# Substitutions in a minibinder against cytokinin riboside 5'-monophosphate phosphoribohydrolase

The target was cytokinin riboside 5'-monophosphate phosphoribohydrolase from Actinomycetes.

Target sequence: MRFTSEFDTDVEKMTADQVMSARDIQRLEFIREEFRQGFELLSDLGPAVCVFGSARIKPDSSEYEDGRALGLLLASKGYAVITGGGPGAMEAANRGAYEAGGTSIGIGIELPHEQGINPYVNVGMQCHYFFTRKTMFMRYSDGLIVLPGGMGTLDELFEALTLVQTHKTAGRAIVLFGSQYWSGLIDWLRHTVASSGKIRTEDIDQLVITDDIDYAVRVATREDEKK

Starting binder sequence: GRDFRRILYRLVPGERKRRYLEELLEEFGDEFSPDLLRELVRRASEKYDELVRSFGEELVERAFRDMAERFRGDMERFASFLRRLLR

Folding the sequences together gives this model.
Amino acid sequence: MRFTSEFDTDVEKMTADQVMSARDIQRLEFIREEFRQGFELLSDLGPAVCVFGSARIKPDSSEYEDGRALGLLLASKGYAVITGGGPGAMEAANRGAYEAGGTSIGIGIELPHEQGINPYVNVGMQCHYFFTRKTMFMRYSDGLIVLPGGMGTLDELFEALTLVQTHKTAGRAIVLFGSQYWSGLIDWLRHTVASSGKIRTEDIDQLVITDDIDYAVRVATREDEKK
Amino acid sequence: GRDFRRILYRLVPGERKRRYLEELLEEFGDEFSPDLLRELVRRASEKYDELVRSFGEELVERAFRDMAERFRGDMERFASFLRRLLR
């Protein structure tokens, strides 16, 4: 009984009407399975905040301690902490959450010369695709705290901004931690991108920039909005 | 109980730190043997001091108060915290 379901019929129709290589068919199945794993892993996750930042921050730095304090406070308040699972700022936030007895999540990416998931993650997965990883970050977080970081950090920041701008997500709090680090980017967005009409000033004004750990956590958890 | 408070007062000299550790242990402190409880108090006191050196007293006191509130009535969450503390 090879044609007993609508799914079987739809697959055969797609194959017949659309020429697709065996390699692309296998790739679609791998993509689907990776998403299924992520959705399964993070199902019934309660409130959560993503923390992004540089993989290159050393454990004895003030930036590391800031990330660790953020993770500690978030988890103390019952928020799961989601990172990319790597070293540096990601590890610091996961460490703080771990030390508070909280849910410490790492969604890693398979890259050459990457060392895998940091030891403070207690819920983790490795993604083959960046788009799976990005989806998990945005789908399961209620707020974002973005520490100084490189291209991966900027990628996640702009993904979040784009989703808010296009109304794909309800207003998610986005905190830029480290005013000196972020001021140049915000100035450029305001005085070049917005001033030339490529985005609205309102798209930038919704970002919260702070050096205050307690305020960052309050904003990211929407403490002022409810109760 | 009386046992966890007596151990706490003996092993933890600072009044402010004792109050926060007491609140943390109030519901579940008597679930542990005296030997295990002494080790937990020692480790929790050391962790508290480490965190205060890193983040200052105000932040750490708030985090411990929030944790104590979250652990209230939740032995599994408290046990998870202790396992990580004792590791």

All structures were computed, and each effect came from comparing predicted interfaces rather than from measurement.

## 1. A63I and F81K

In the starting binder, A63 on helix 4 rested against target L72, and F81 on helix 5 lay over target G101. Together, A63I and F81K were predicted to weaken binding greatly. The candidate could not be placed reliably on the target. A branched side chain may have crowded position 63, or lysine may have brought charge into a nonpolar contact.

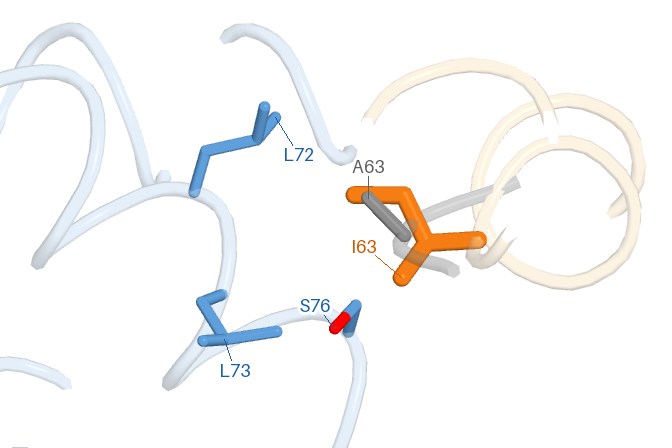
A63I near target L72, L73 and S76, with the old side chain gray, the new one orange and target residues blue. These views use one predicted model apiece and draw its polar contacts as dashes; the text follows the consensus of the predictions, so the two can differ.

## 2. R70Q and F81I

Binder R70 hydrogen-bonded to the backbone of target A75 and leaned on K77 and G78, while binder F81 covered target G101. The predicted effect of R70Q with F81I was negative. No dependable binding mode emerged, though the shorter replacements plausibly lost some reach toward the target's helix end and loop.

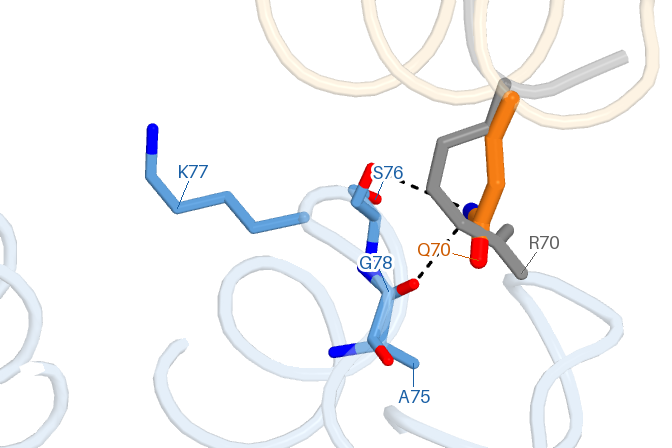
R70Q with target A75, S76, K77 and G78.

## 3. L59V and F81N

L59V shortened a binder leucine that touched target L73, and F81N replaced the ring over target G101 with a small amide. This pair was computed to be highly unfavorable. The binder's position became uncertain, perhaps because both substitutions removed nonpolar surface.

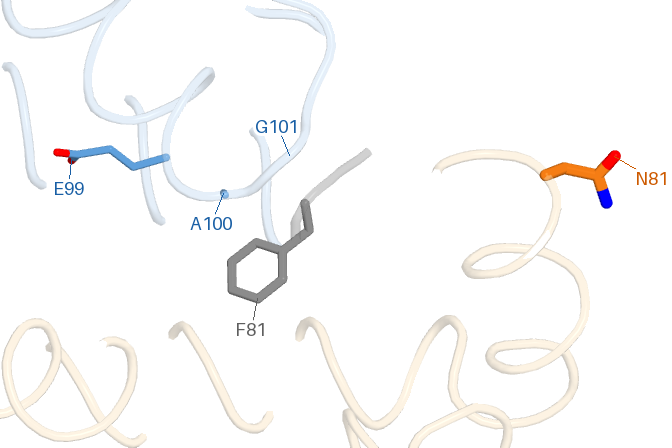
F81N, overlaid on the earlier design's pose, with target E99, A100 and G101.

## 4. A63L and R70D

A63L enlarged the binder alanine facing target L72, and R70D reversed the charge beside target A75, K77 and G78. The candidate was expected to reduce affinity sharply, and the starting design remained the running best. There was no trustworthy complex to inspect. Leucine may have been too bulky, and aspartate cannot donate a hydrogen bond to a backbone carbonyl as arginine can.

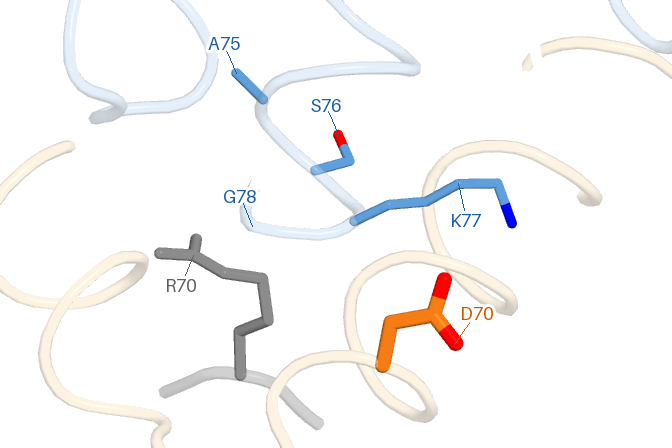
R70D, overlaid on the earlier design's pose, with target A75 through G78.

## 5. R5E and D66N

Binder R5, on helix 1, had no lasting target contact. Binder D66, on helix 4, touched target S76 and formed a salt bridge with K77. R5E with D66N was predicted to strengthen binding greatly, and both entered the running best.

N66 gave up the salt bridge but stayed against target S76 and hydrogen-bonded to it. A neutral amide is cheaper to bury than a carboxylate, which may explain the gain, although an indirect contribution from R5E could not be excluded.

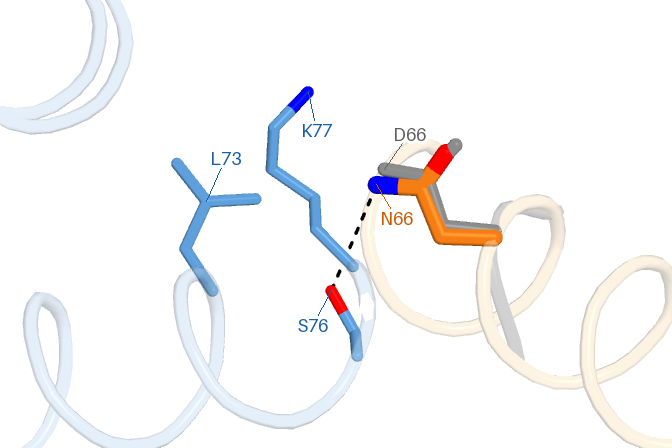
D66N with target L73, S76 and K77.

## 6. R62K, A68G and L85F

R62K altered the binder's salt-bridge partner for target D214, while A68G and L85F changed binder residues with no regular target contact. The combination was computed to be strongly unfavorable. It gave no reliable complex, so contacts could not explain the loss. Glycine may have loosened helix 4, or phenylalanine may have disturbed packing around helix 5.

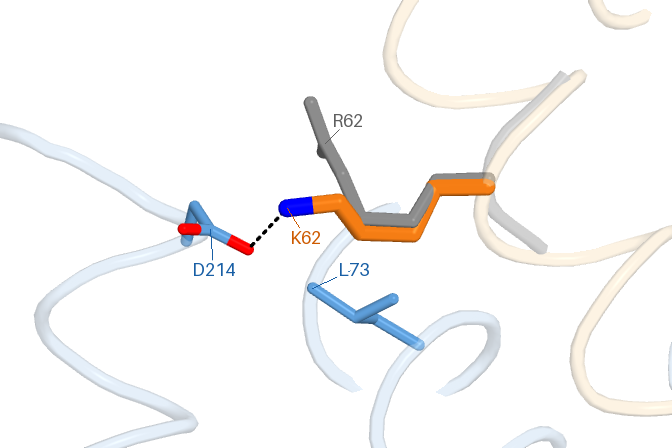
R62K with target L73 and D214.

## 7. F28Y and R70N

F28Y changed a helix 2 residue outside the binder's interface, and R70N shortened the arginine bonded to the backbone of target A75. These substitutions were expected to reduce affinity. N70 only grazed target A75 through G78 and made no hydrogen bond, suggesting that asparagine was too short for this site.

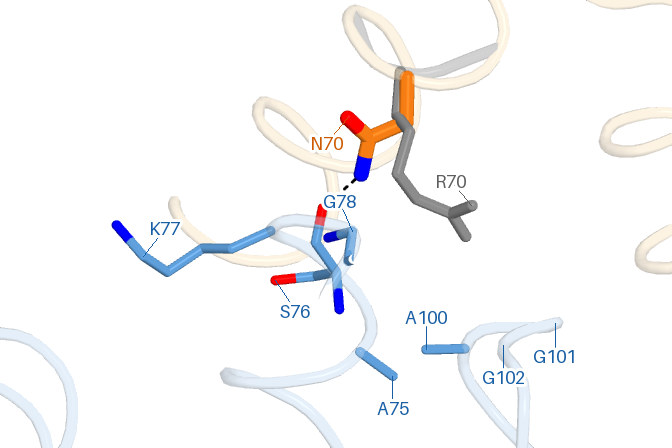
R70N with target A75 through G78 and A100 through G102.

## 8. K47Y and F55R

On binder helix 3, K47 paired with target E99 while lying near the like-charged R68, and binder F55 nestled among target E65, R68, A69 and L72. K47Y with F55R had a strongly negative predicted effect. The docking was unresolved. Likely causes were the removal of a salt bridge and the arrival of positive charge in a nonpolar patch beside target R68.

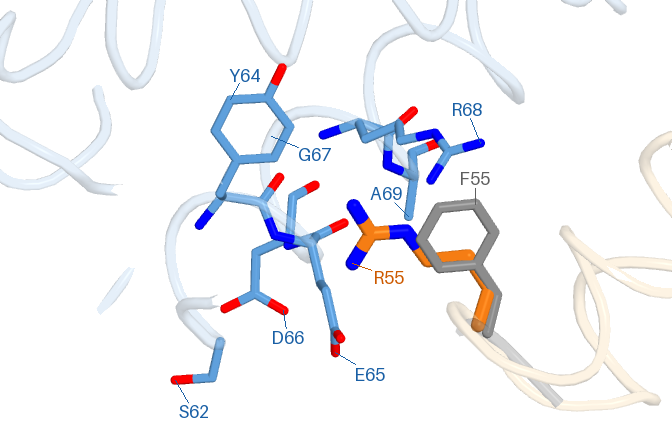
F55R, overlaid on the earlier design's pose, with target residues including E65, R68 and A69.

## 9. L40I, E58D and R62K

Binder L40 and E58 made no persistent target contact, whereas binder R62 was paired with target D214. The conservative set L40I, E58D and R62K was computed to be favorable and joined the running best.

K62 kept the salt bridge and also settled against target L73 and D214, possibly a snugger fit, though its share of the gain was not isolated. Its presence here suggested that the loss in candidate 6 involved A68G or L85F.

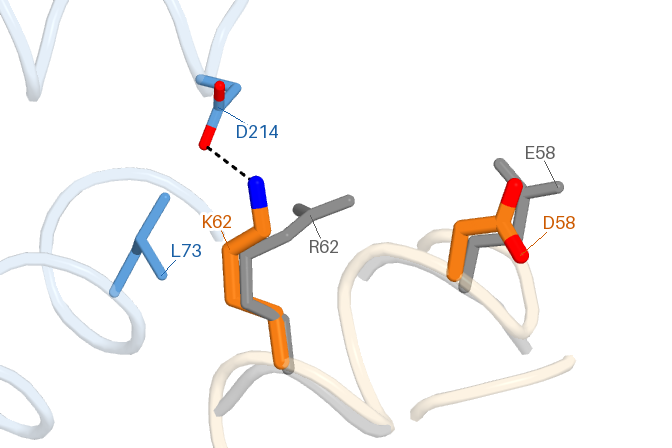
R62K and E58D with target L73 and D214.

## 10. S54Q and M67Y

S54Q lengthened a binder serine that brushed target E65 and R68, and M67Y put a ring where methionine lay against target S76 and A100. Binding was predicted to weaken markedly.

Q54 hydrogen-bonded to target R68, and Y67 to the backbone of target A100. However, binder E50 lost its salt bridge to target R68, and binder K47 exchanged its bridge to target E99 for a backbone hydrogen bond. The larger side chains may have shifted the interface at a cost the new contacts could not repay.

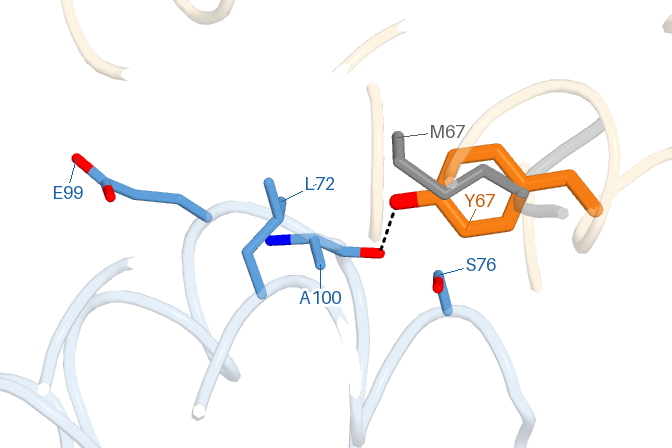
M67Y with target L72, S76, E99 and A100.

## 11. M75P and R84M

On binder helix 5, M75 had no stable target contact, while R84 touched target Y98 and G101 and hydrogen-bonded to the backbone of Y98 and G102. M75P with R84M was expected to enhance affinity, and both were carried forward.

M84 lay against target Y98 and E99, and binder S80 took over from F81 at target G101. Methionine may have suited the tyrosine ring, or P75, still outside the interface, may have adjusted how the helix sat.

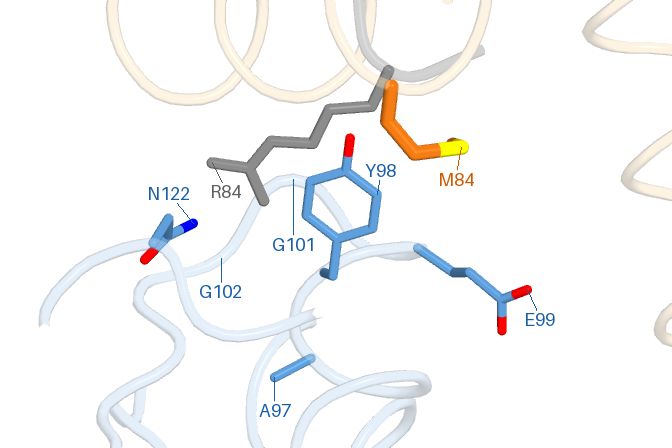
R84M with target residues including Y98, E99, G101 and G102.

## 12. L51K, R83Y and M84E

Binder L51 contacted target L72, binder R83 skimmed target Y98, and binder M84 rested on target Y98 and E99. For L51K, R83Y and M84E, the predicted effect was large and negative. No convincing arrangement of the complex was found. Charges had replaced nonpolar side chains, and E84 may also have been repelled by target E99.

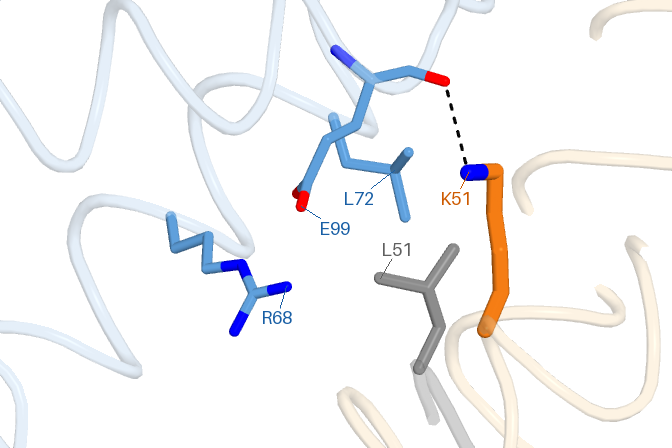
L51K with target R68, L72 and E99.

## 13. R70L and F81N

In the running best, binder R70 now hydrogen-bonded to the backbone of target A75, S76 and A100, and binder F81 only brushed target E99 through G101. R70L with F81N was predicted to weaken binding substantially.

L70 lay along target S76, K77 and G78, and N81 replaced binder S80 against target G101. Leucine's side chain cannot hydrogen-bond, so losing the backbone anchoring probably contributed.

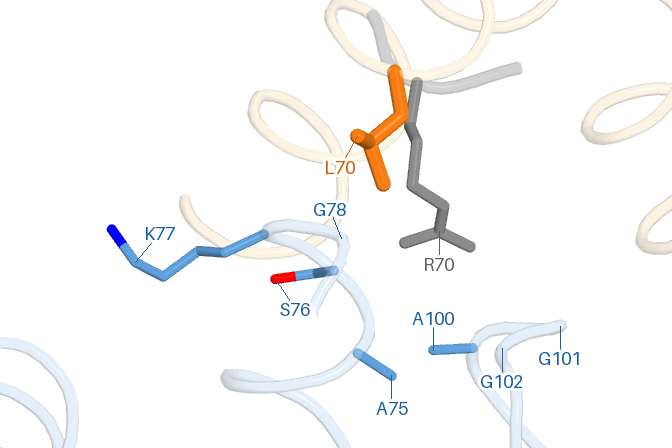
R70L with target A75 through G78 and A100 through G102.

## 14. M67A and M84R

M67A trimmed the binder methionine spanning target S76 and A100, and M84R restored arginine where methionine met target Y98 and E99. The pair was computed to be very unfavorable.

R84 regained its earlier backbone hydrogen bonds, but A67 scarcely reached the target. A gap at position 67 may have compounded the reversal of an earlier substitution.

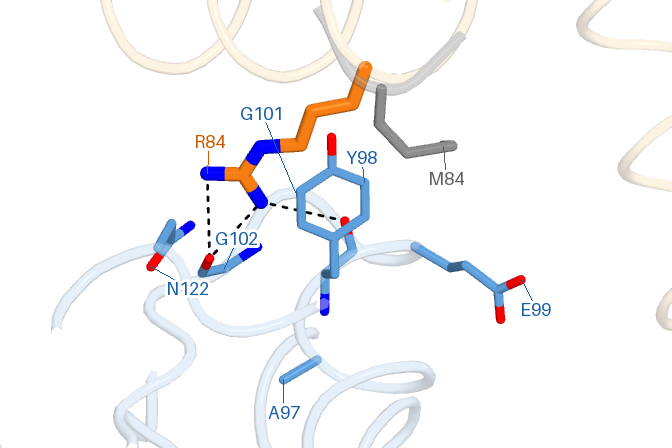
M84R with target residues including Y98, E99, G101 and G102.

## 15. K47A, N66D and R70H

K47A removed the binder lysine paired with target E99, N66D changed the amide bonded to target S76, and R70H replaced the arginine holding the target backbone. Together they were expected to reduce affinity greatly.

A47 lost touch with the target, D66 returned to its salt bridge with target K77, and H70 merely rested on target G78. Binder E50 also lost its bridges to target R68 and R95, so the cost probably spread across the polar network.

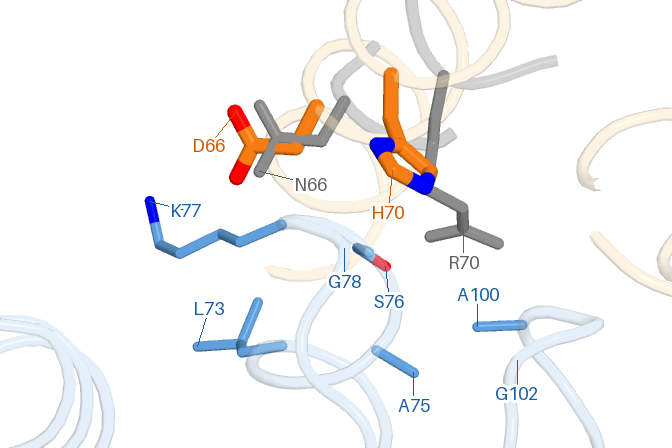
R70H and N66D with target residues including A75, S76, K77 and G78.

## 16. E50F, N66F and M84R

Binder E50 bridged target R68 and R95, binder N66 bonded to target S76, and binder M84 touched target Y98 and E99. The predicted effect of E50F, N66F and M84R was strongly negative. The binder's placement was too uncertain to assign contacts, but phenylalanine could supply neither the charge nor the hydrogen bond it replaced.

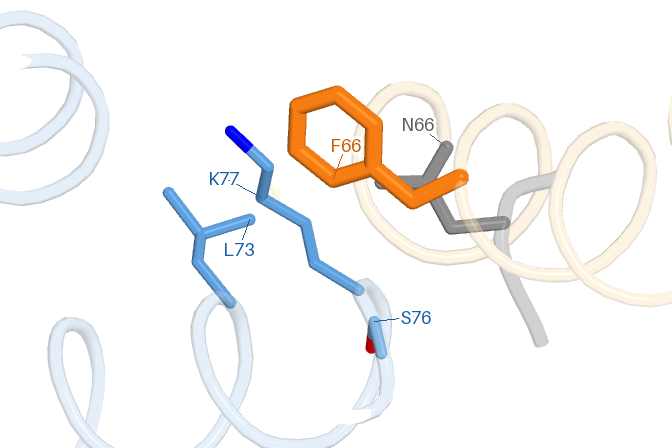
N66F with target L73, S76 and K77.

## 17. E50L, S54T and L59Y

E50L neutralized the binder's partner for target R68 and R95, S54T added a methyl group near target E65 and R68, and L59Y enlarged a leucine now against target I213. This candidate was predicted to weaken binding severely. It yielded no credible docking, perhaps because of the missing acid or crowding at position 59.

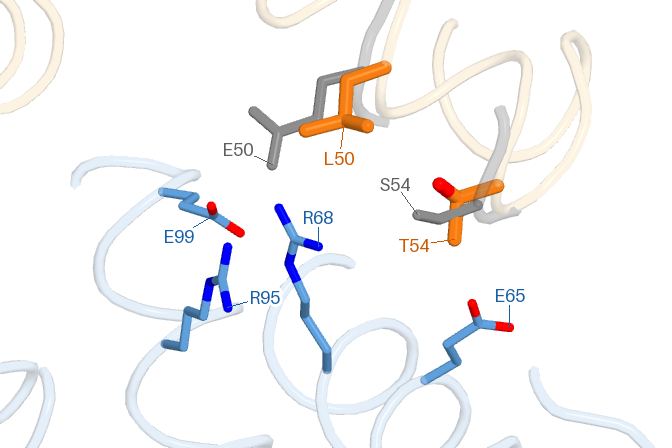
E50L and S54T, overlaid on the earlier design's pose, with target E65, R68, R95 and E99.

## 18. L51R, R70L and R87E

Binder L51 sat against target L72, binder R70 held the backbone of target A75, S76 and A100, and the binder's terminal R87 grazed target Y98. L51R, R70L and R87E were computed to be unfavorable.

R51 hydrogen-bonded to the backbone of target E99 but approached the like-charged R68, and E87 hydrogen-bonded to target Y98. L70 touched only target G78, and binder E50 lost its bridge to target R95. The new bonds apparently did not offset these losses.

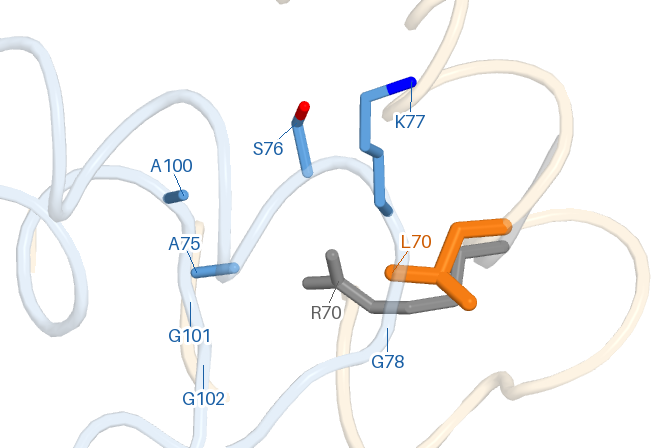
R70L beside target A75 through G78 and A100 through G102.

## The final design and what the predictions favored

Candidate 11 was the overall best, carrying R5E, L40I, E58D, R62K, D66N, M75P and R84M. Its interface was modelled with confidence, and it was predicted to bind far more strongly than the starting design.

Final binder sequence: GRDFERILYRLVPGERKRRYLEELLEEFGDEFSPDLLREIVRRASEKYDELVRSFGEDLVEKAFRNMAERFRGDPERFASFLRMLLR

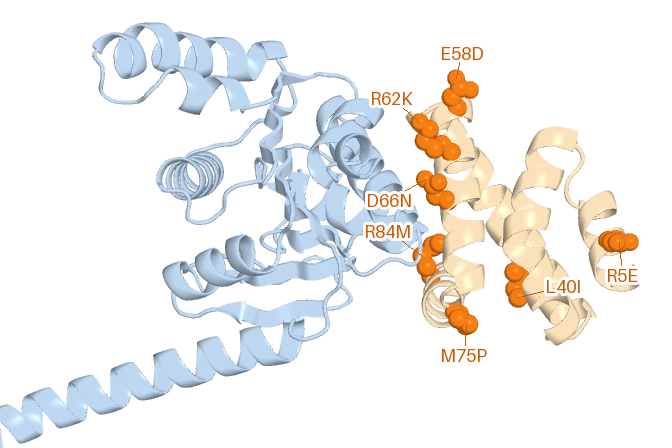
The final complex, with the target pale blue, the binder pale orange and side chains that differ from the start as orange spheres.

Substitutions always came in groups, so preferences at single positions remained inferences. The predictions favored a nonpolar center, with binder L51, F55 and a small A63 around target L72, binder L59 against target I213, and a flexible binder M67 across target S76 and A100. Complementary charges flanked it: binder K47 for target E99, binder E50 for target R68 and R95, and binder K62 for target D214.

They also favored a neutral amide at binder position 66 for target S76, methionine at 84 for target Y98, and arginine at 70 to reach the backbone of target A75, S76 and A100. They disfavored candidates that replaced binder R70 or F81, enlarged A63, resized L59 or M67, put charge at 51 or 55, or removed it from 47 or 50. New hydrogen bonds brought no predicted benefit when these flanking salt bridges were lost.